A phenylalanine near the start of the target chain, the second of an adjacent pair, is the most distinctive residue of this site. It sits in a loop and meets both the framework and CDR3 of the starting binder, a nanobody (VHH) of 125 residues. The target is decorin from Clupeocephala, and the sequence may represent just one domain. Structures and binding effects alike are computational predictions, and none comes from experimental measurement.

Target sequence: MSHLSYFFRRLGLSYNEISSVENGTLANVPHLRELHLDNNALTTVPAGLSDHKYIQVVYLHTNKISAVGTGDFCPPGLNHKKAMYSGISLFGNPVPYWEVQPITFRCVFDRSAIQLGNYRKK

Starting nanobody: QVQLVESGGGSVQAGGSLRLSCAASGSTSSIYQMGWFRQAPGKEREGVAALIVRSGTTYYADSVKGRFTVSLDNAKNTVYLQMNSLKPEDTALYYCAAKHVLISGSRIISVQIYWGQGTQVTVSA

Predicted complex (target, then binder):
């Protein structure tokens, strides 16, 4: 894969005061590999990540996310059709790290790629 | 909605030059990135050059650096690819692409990639 194709496969929307992502949005960019939505005002994890075959990096740190569901990132059960995540960041959100079930990250390449970080109640 | 119309393709001898144009119409204010791709017979589609609309930052494949220049005319919503010192290896169908990010208020409404139909470039030895 050429260096230039990599740039088309990344969507960098950090620092845009984004509060939500319309359902179905990610389905329109099926070859996206990286989604950077850190430093926004999201209240939920964007829909469609679990169904997205190729995405590997999702930055959601420093937002307003108060809950993370077990299906927000990974499809249910054993699904070998989806690429494993190599980076997920959720630090700096209202959701406490102890409320995020470990099974949430069942499709992650390495646990060191997950950054839950410090919880701060707002 | 965005429509992309390429033009400027053709045949040229090695060492020659061509200029491709890609005119965008429709919801053009939400275009985040524009770029050029190419596909030769029997090969995978590859990126050639791209530009970030707001910053003007440009990117090039190693195989075309120093020979190709991508530029944008914001007034016409048209991206250009100036191709100099052309080689037979540059023979391909060239596509324009636009990454469109529609934000209304604080909501991402849609993200889409639009493609043109392509314009043929043929470089003879």
């Amino acid at each position: 894969m050429s260096h230039l194709s990599y740039f088309f496969r990344r969507l960098g929307l950090s620092y845009n005061e984004i509060s939500s992502v319309e359902n179905g949005t990610l389905a329109n960019v099926p070859h996206l590999r990286e989604l950077h939505l850190d430093n926004n005002a999201l209240t939920t994890v964007p829909a469609g990540l679990s169904d997205h075959k190729y995405i590997q990096v999702v930055y959601l740190h420093t937002n307003k996310i108060s809950a993370v569901g077990t299906g927000d990132f990974c499809p249910p059960g054993l699904n070998h059709k989806k690429a494993m995540y190599s980076g997920i960041s959720l630090f700096g959100n209202p959701v406490p790290y102890w409320e995020v079930q470990p099974i949430t990250f069942r499709c992650v390449f390495d646990r060191s790629a997950i950054q839950l970080g410090n919880y701060r109640k707002k | 909605q965005v429509q992309l119309v390429e033009s400027g393709g053709g045949s040229v001898q090695a060492g020659g030059s061509l200029r491709l144009s890609c005119a965008a119409s429709g919801s053009t204010s939400s275009i985040y990135q524009m770029g050029w791709f190419r596909q030769a017979p029997g090969k995978e589609r590859e990126g050639v050059a791209a530009l970030i609309v707001r910053s003007g930052t440009t990117y090039y494949a190693d195989s075309v650096k120093g020979r190709f220049t991508v530029s944008l005319d914001n007034a016409k919503n048209t991206v250009y690819l100036q191709m100099n010192s052309l080689k037979p290896e540059d023979t391909a169908l060239y596509y324009c692409a636009a990454k469109h990010v529609l934000i209304s208020g604080s909501r991402i409404i849609s993200v889409q990639i639009y493609w043109g139909q392509g314009t043929q470039v043929t470089v003879s030895a």

Numbering runs sequentially along each chain and follows no antibody scheme. Each mutant is made from the incumbent, the best design so far, and compared with it. All substitutions are in the binder.

Y59I, in CDR2, ranks about level with the starting design. The tyrosine rests against target F7, and isoleucine keeps that contact while also reaching target H3 and L4 in the nearby helix. An aromatic ring seems dispensable here, but the wider contact brings no evident benefit, so Y59 stays.

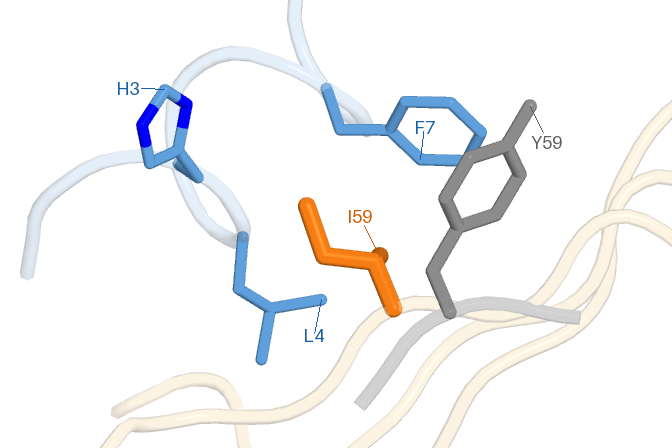
Y59I beside target H3, L4 and F7, with the old side chain in gray, the new one in orange and target residues in blue. Only one of the repeated predictions is pictured each time, with dashes for its possible hydrogen bonds; the description keeps to bonds found in a majority of the models.

R107P/I113M, both in CDR3, is predicted to impair binding. Proline gives up the arginine's salt bridge to target E22, lying against target E17 and hydrogen bonding through its backbone to target S19 instead. At binder position 113, contact shifts from target V29 to F8. Binder S106 loses its bonds to target S19 and binder Q112 leaves target N28, although binder Y32 and I109 pick up contacts. Proline may force the loop into a less suitable shape, but its effect cannot be separated from the methionine's. Neither is kept.

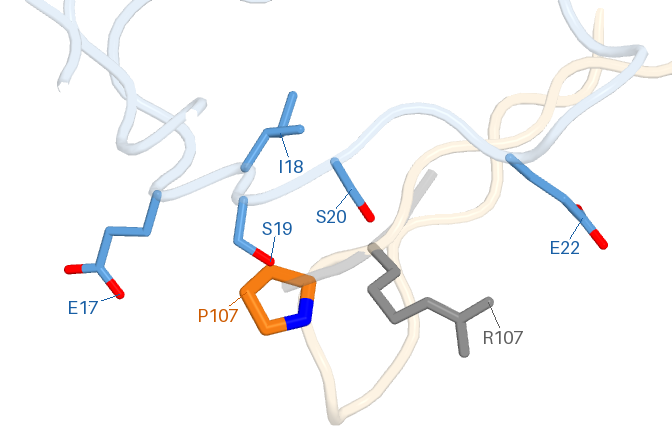
R107P with target E17, I18, S19, S20 and E22.

G35S/Y59F, in CDR1 and CDR2 respectively, leaves predicted binding essentially unchanged. Serine settles against target F8, which the glycine only grazes, and phenylalanine preserves the contact with target F7. Taken with Y59I, this suggests that the tyrosine hydroxyl contributes little. The starting design remains the incumbent.

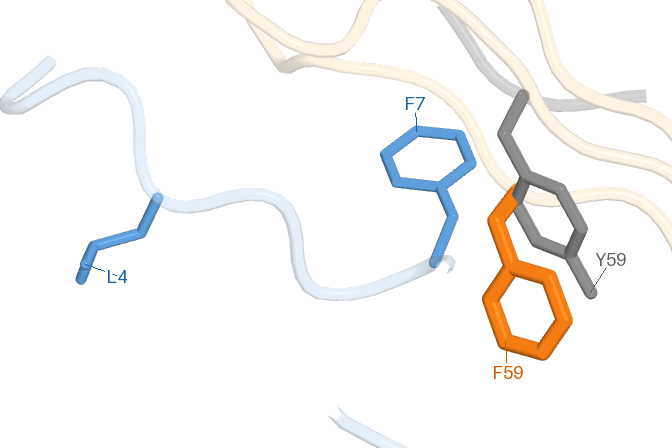
Y59F next to target L4 and F7.

For R107L/S110D in CDR3, no appreciable change in affinity is expected. Leucine trades the salt bridge with target E22 for contact with target S20. Aspartate hydrogen bonds to target N28, whereas the serine only brushes target T25, and binder I109 comes to rest on target E22. Either the salt bridge is worth little, as is common for charge pairs exposed to water, or the new contacts offset its loss. The pair is not carried forward.

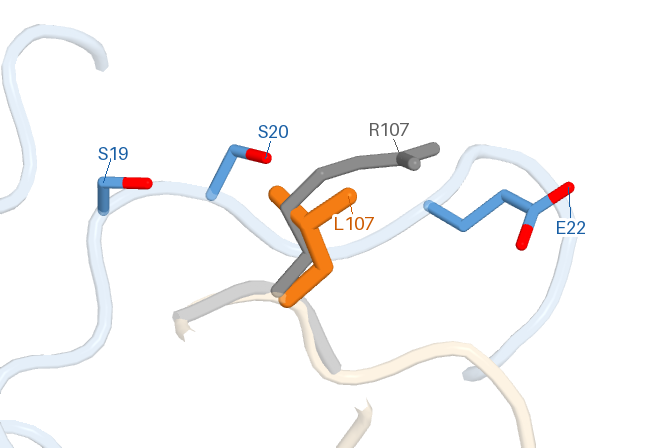
R107L near target S19, S20 and E22.

K99R, in CDR3, is neither superior nor inferior by the score. Lysine lies along target F8 and hydrogen bonds to the backbone of target F8 and R10. Arginine keeps the interactions with F8, drops the bond to R10 and adds contact with target L11. Exchanging one long cation for another looks like an even trade, and the incumbent stands.

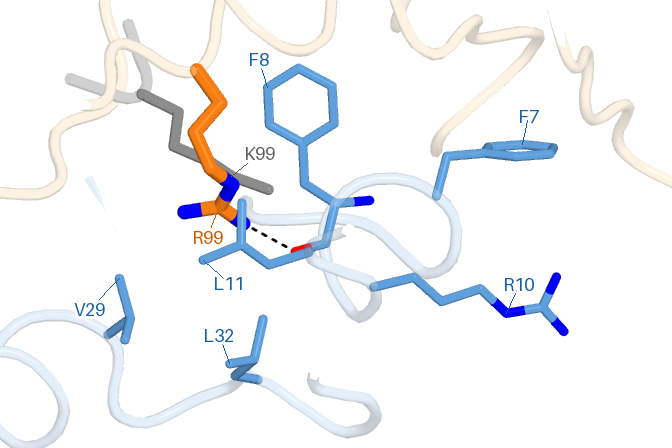
K99R among target F7, F8, R10, L11, V29 and L32.

V101N, also in CDR3, is predicted to diminish binding sharply. Valine makes a nonpolar contact with target L13. The mutant yields no reliable bound arrangement, so the asparagine's contacts cannot be described. A plausible reading is that an amide pays to shed water beside a leucine and finds no hydrogen bond in return. V101 is retained.

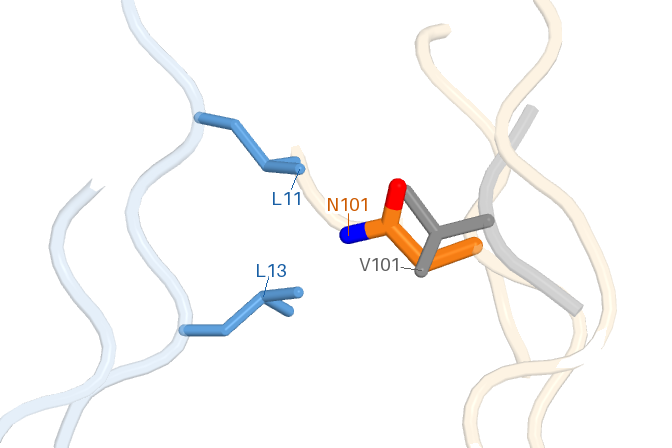
V101N with target L11 and L13.

The CDR3 mutant S106G ranks about the same as the starting design. Serine pairs its backbone with that of target S19 and also hydrogen bonds to it through the side chain. Glycine keeps the pairing and bonds to S19 through its backbone alone. The main chain appears to do the work at this position, and S106 stays.

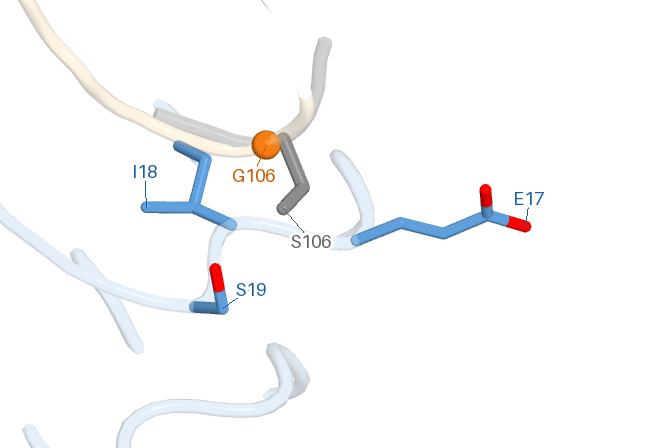
S106G alongside target E17, I18 and S19.

Q33E, in CDR1, is expected to enhance affinity. Glutamine only skims target F7 and F8, while glutamate sits against F8. Elsewhere, binder F37 and W115 gain contact with target L4 and binder A61 with target F7, and binder Q112 parts from target N28. The two side chains are almost the same size, and no salt bridge appears, even with target R10 nearby. The nanobody may seat more closely against the start of the target chain, though the contacts do not explain why a negative charge would cause this. The Q33E mutant becomes the incumbent.

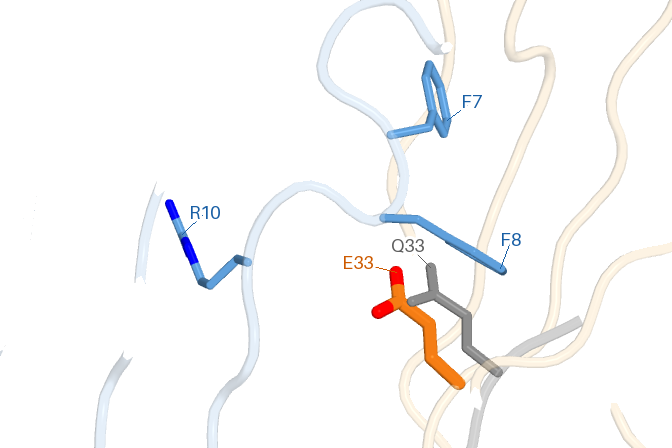
Q33E beside target F7, F8 and R10.

K99L/V111L, both in CDR3, is predicted to boost binding over the Q33E incumbent. L99 keeps the contact with target F8 but cannot make the lysine's hydrogen bonds to the target backbone. L111 holds the valine's contacts with target L11, T25 and V29, extends to target L26, and hydrogen bonds through its backbone to target N28. Binder Y32 and V101 also close in on target L11, and Y32 shows the bond to the target G12 backbone seen in the starting design. Binder A61 leaves target F7, and binder S106 loses its side-chain bond to target S19.

The likely gain is a more continuous hydrophobic surface around target L11, perhaps helped by no longer burying a lysine's charge. Neither leucine is tested alone, so the credit belongs to the pair. Both join Q33E in the incumbent.

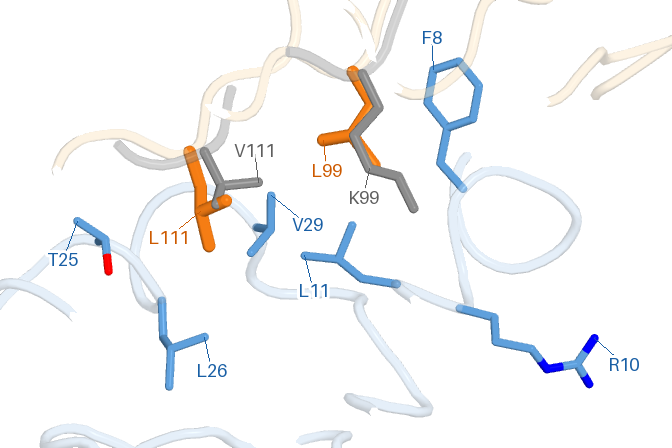
K99L and V111L among target F8, R10, L11, T25, L26 and V29.

S110L, in CDR3, makes no clear difference to predicted binding. Serine has only glancing contact with target T25, and leucine does little more with target T25 and N28. Binder A61 regains target F7. Added hydrophobic bulk seems to be of little use where it has no surface to settle into, and the substitution is left behind.

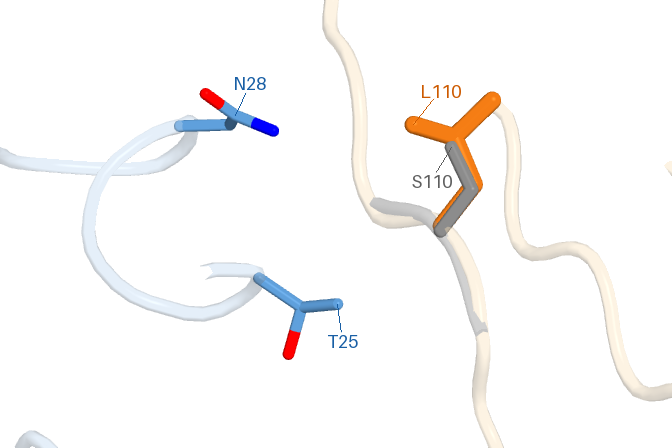
S110L near target T25 and N28.

The CDR3 mutant R107T/I109N is on a par with the incumbent by the score. In this background R107 no longer shows its salt bridge and merely skirts target S19 and S20, while I109 is similarly loose against target E22 and T25. Threonine forms a hydrogen bond to target S20, and asparagine to target E22. These bonds probably replace comparable ones to water, leaving little net gain. Neither substitution is adopted.

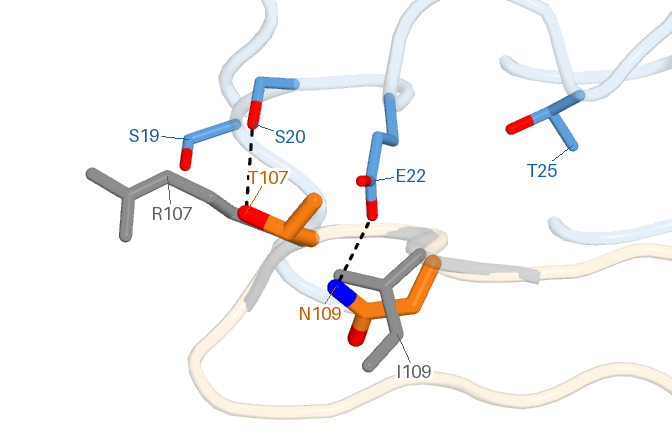
R107T and I109N with target S19, S20, E22 and T25.

A97W, at the base of CDR3, is expected to reduce affinity greatly. The alanine's methyl group lies against target F8. Tryptophan touches both target F7 and F8, but binder E33 and L99 lose their hold on F8, and binder V101 loses target L11. The indole apparently crowds the space that receives F8 and pushes its other partners away. A97 remains.

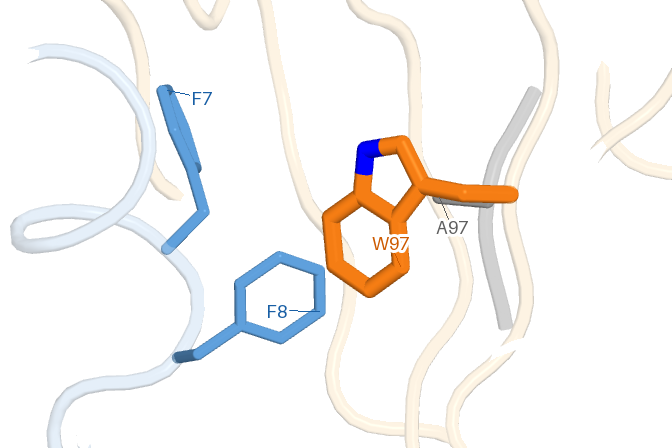
A97W against target F7 and F8.

E33F, in CDR1, ranks far worse than the incumbent. Glutamate contacts target F8, and phenylalanine contacts both target F7 and F8, while binder V101 separates from target L11. Although aromatic rings often pair well, a rigid ring here may disturb how the nanobody sits. The loss of the charge could matter too, since glutamate also outranks glutamine. The contacts alone do not account for so large a drop, and E33 is kept.

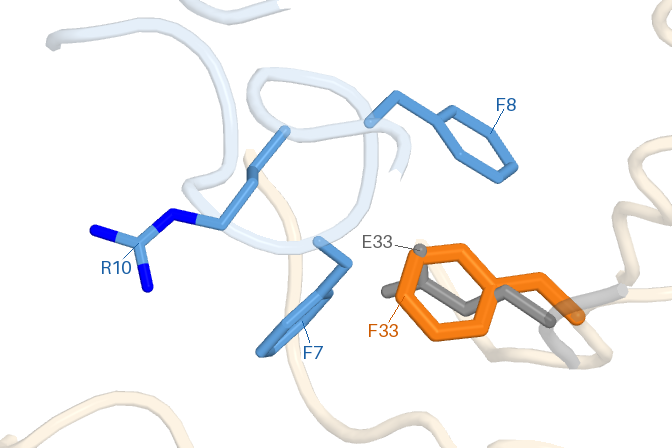
E33F beside target F7, F8 and R10.

With I108F in CDR3, predicted affinity holds about steady. Isoleucine rests on target I18 and V21, and phenylalanine additionally reaches target L11, L13 and T25. Both keep the backbone pairing with target S20 and E22, while the hydrogen bonds of binder S106 rearrange. There is evidently room for a ring, but the contacts do not reveal why its wider reach earns nothing. The incumbent keeps I108.

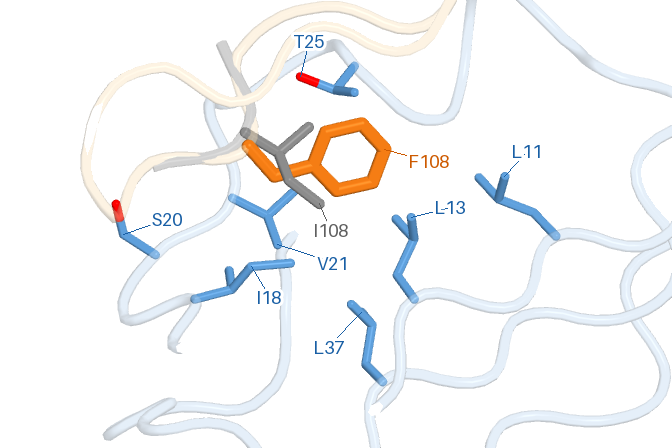
I108F among target L11, L13, I18, S20, V21, T25 and L37.

Y32T, in CDR1, is inferior by the score. Tyrosine leans on target L11 and hydrogen bonds to the backbone of target G12, both in a short strand. Threonine makes no lasting contact with the target, presumably because it is too short to bring its hydroxyl that far. Y32 is retained.

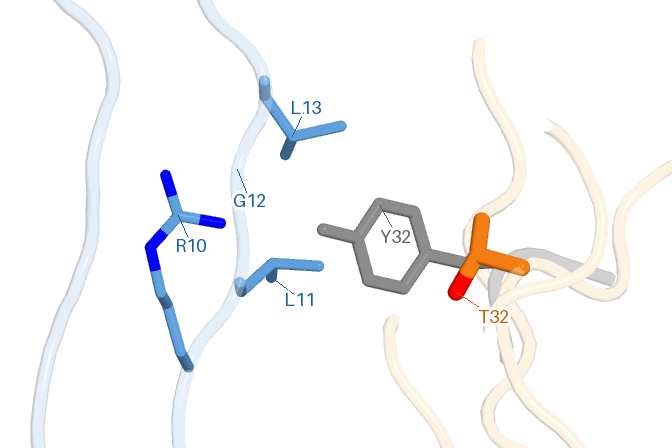
Y32T with target R10, L11, G12 and L13.

R107N, in CDR3, is predicted to leave binding much as it is. Asparagine hydrogen bonds to target S19 and S20, which the arginine hardly engages. Meanwhile binder S106 gains a side-chain bond to target S19 but loses a backbone bond to it, along with its bond to the target E17 backbone. The polar network seems to be reshuffled to no net effect, and the incumbent is unchanged.

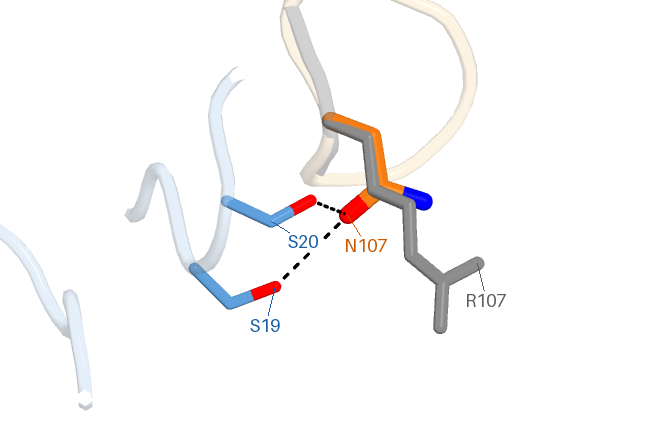
R107N next to target S19 and S20.

The best design overall is Q33E/K99L/V111L. It ranks far better than the starting nanobody, and its interface is predicted with confidence.

Final sequence: QVQLVESGGGSVQAGGSLRLSCAASGSTSSIYEMGWFRQAPGKEREGVAALIVRSGTTYYADSVKGRFTVSLDNAKNTVYLQMNSLKPEDTALYYCAALHVLISGSRIISLQIYWGQGTQVTVSA

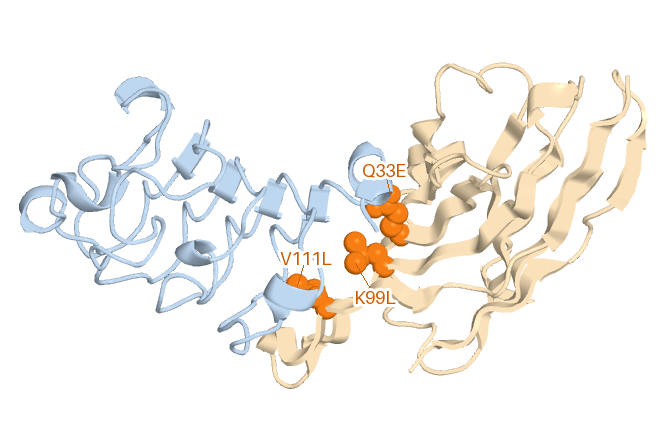
The whole final complex, with the target in pale blue, the binder in pale orange and the side chains of Q33E, K99L and V111L as orange spheres.

The predictions favor a binder that surrounds target F8 without crowding it. Binder E33, F37, A97, L99 and I113 line that space, with a small side chain preferred at 97 and glutamate preferred to glutamine or phenylalanine at 33. Next to it, binder F37, A50, Y59 and W115 cover target L4 and F7, and position 59 accepts other hydrophobic residues.

They also favor nonpolar cover for target L11, L13 and the surface formed by T25, L26 and V29. This calls for a hydrophobic residue such as valine at binder position 101, leucine at 111 together with leucine at 99, and a tyrosine at 32 long enough to reach the target G12 backbone. Along target S19 to E22, binder positions 106 and 108 pair through the main chain, and either isoleucine or phenylalanine serves at 108.

The changes to avoid, on these predictions, are large aromatics at binder positions 33 and 97, a polar amide at 101 and a short side chain at 32, with R107P/I113M disfavored as a pair. New side-chain hydrogen bonds from binder positions 107, 109 and 110 are tolerated but bring no predicted gain.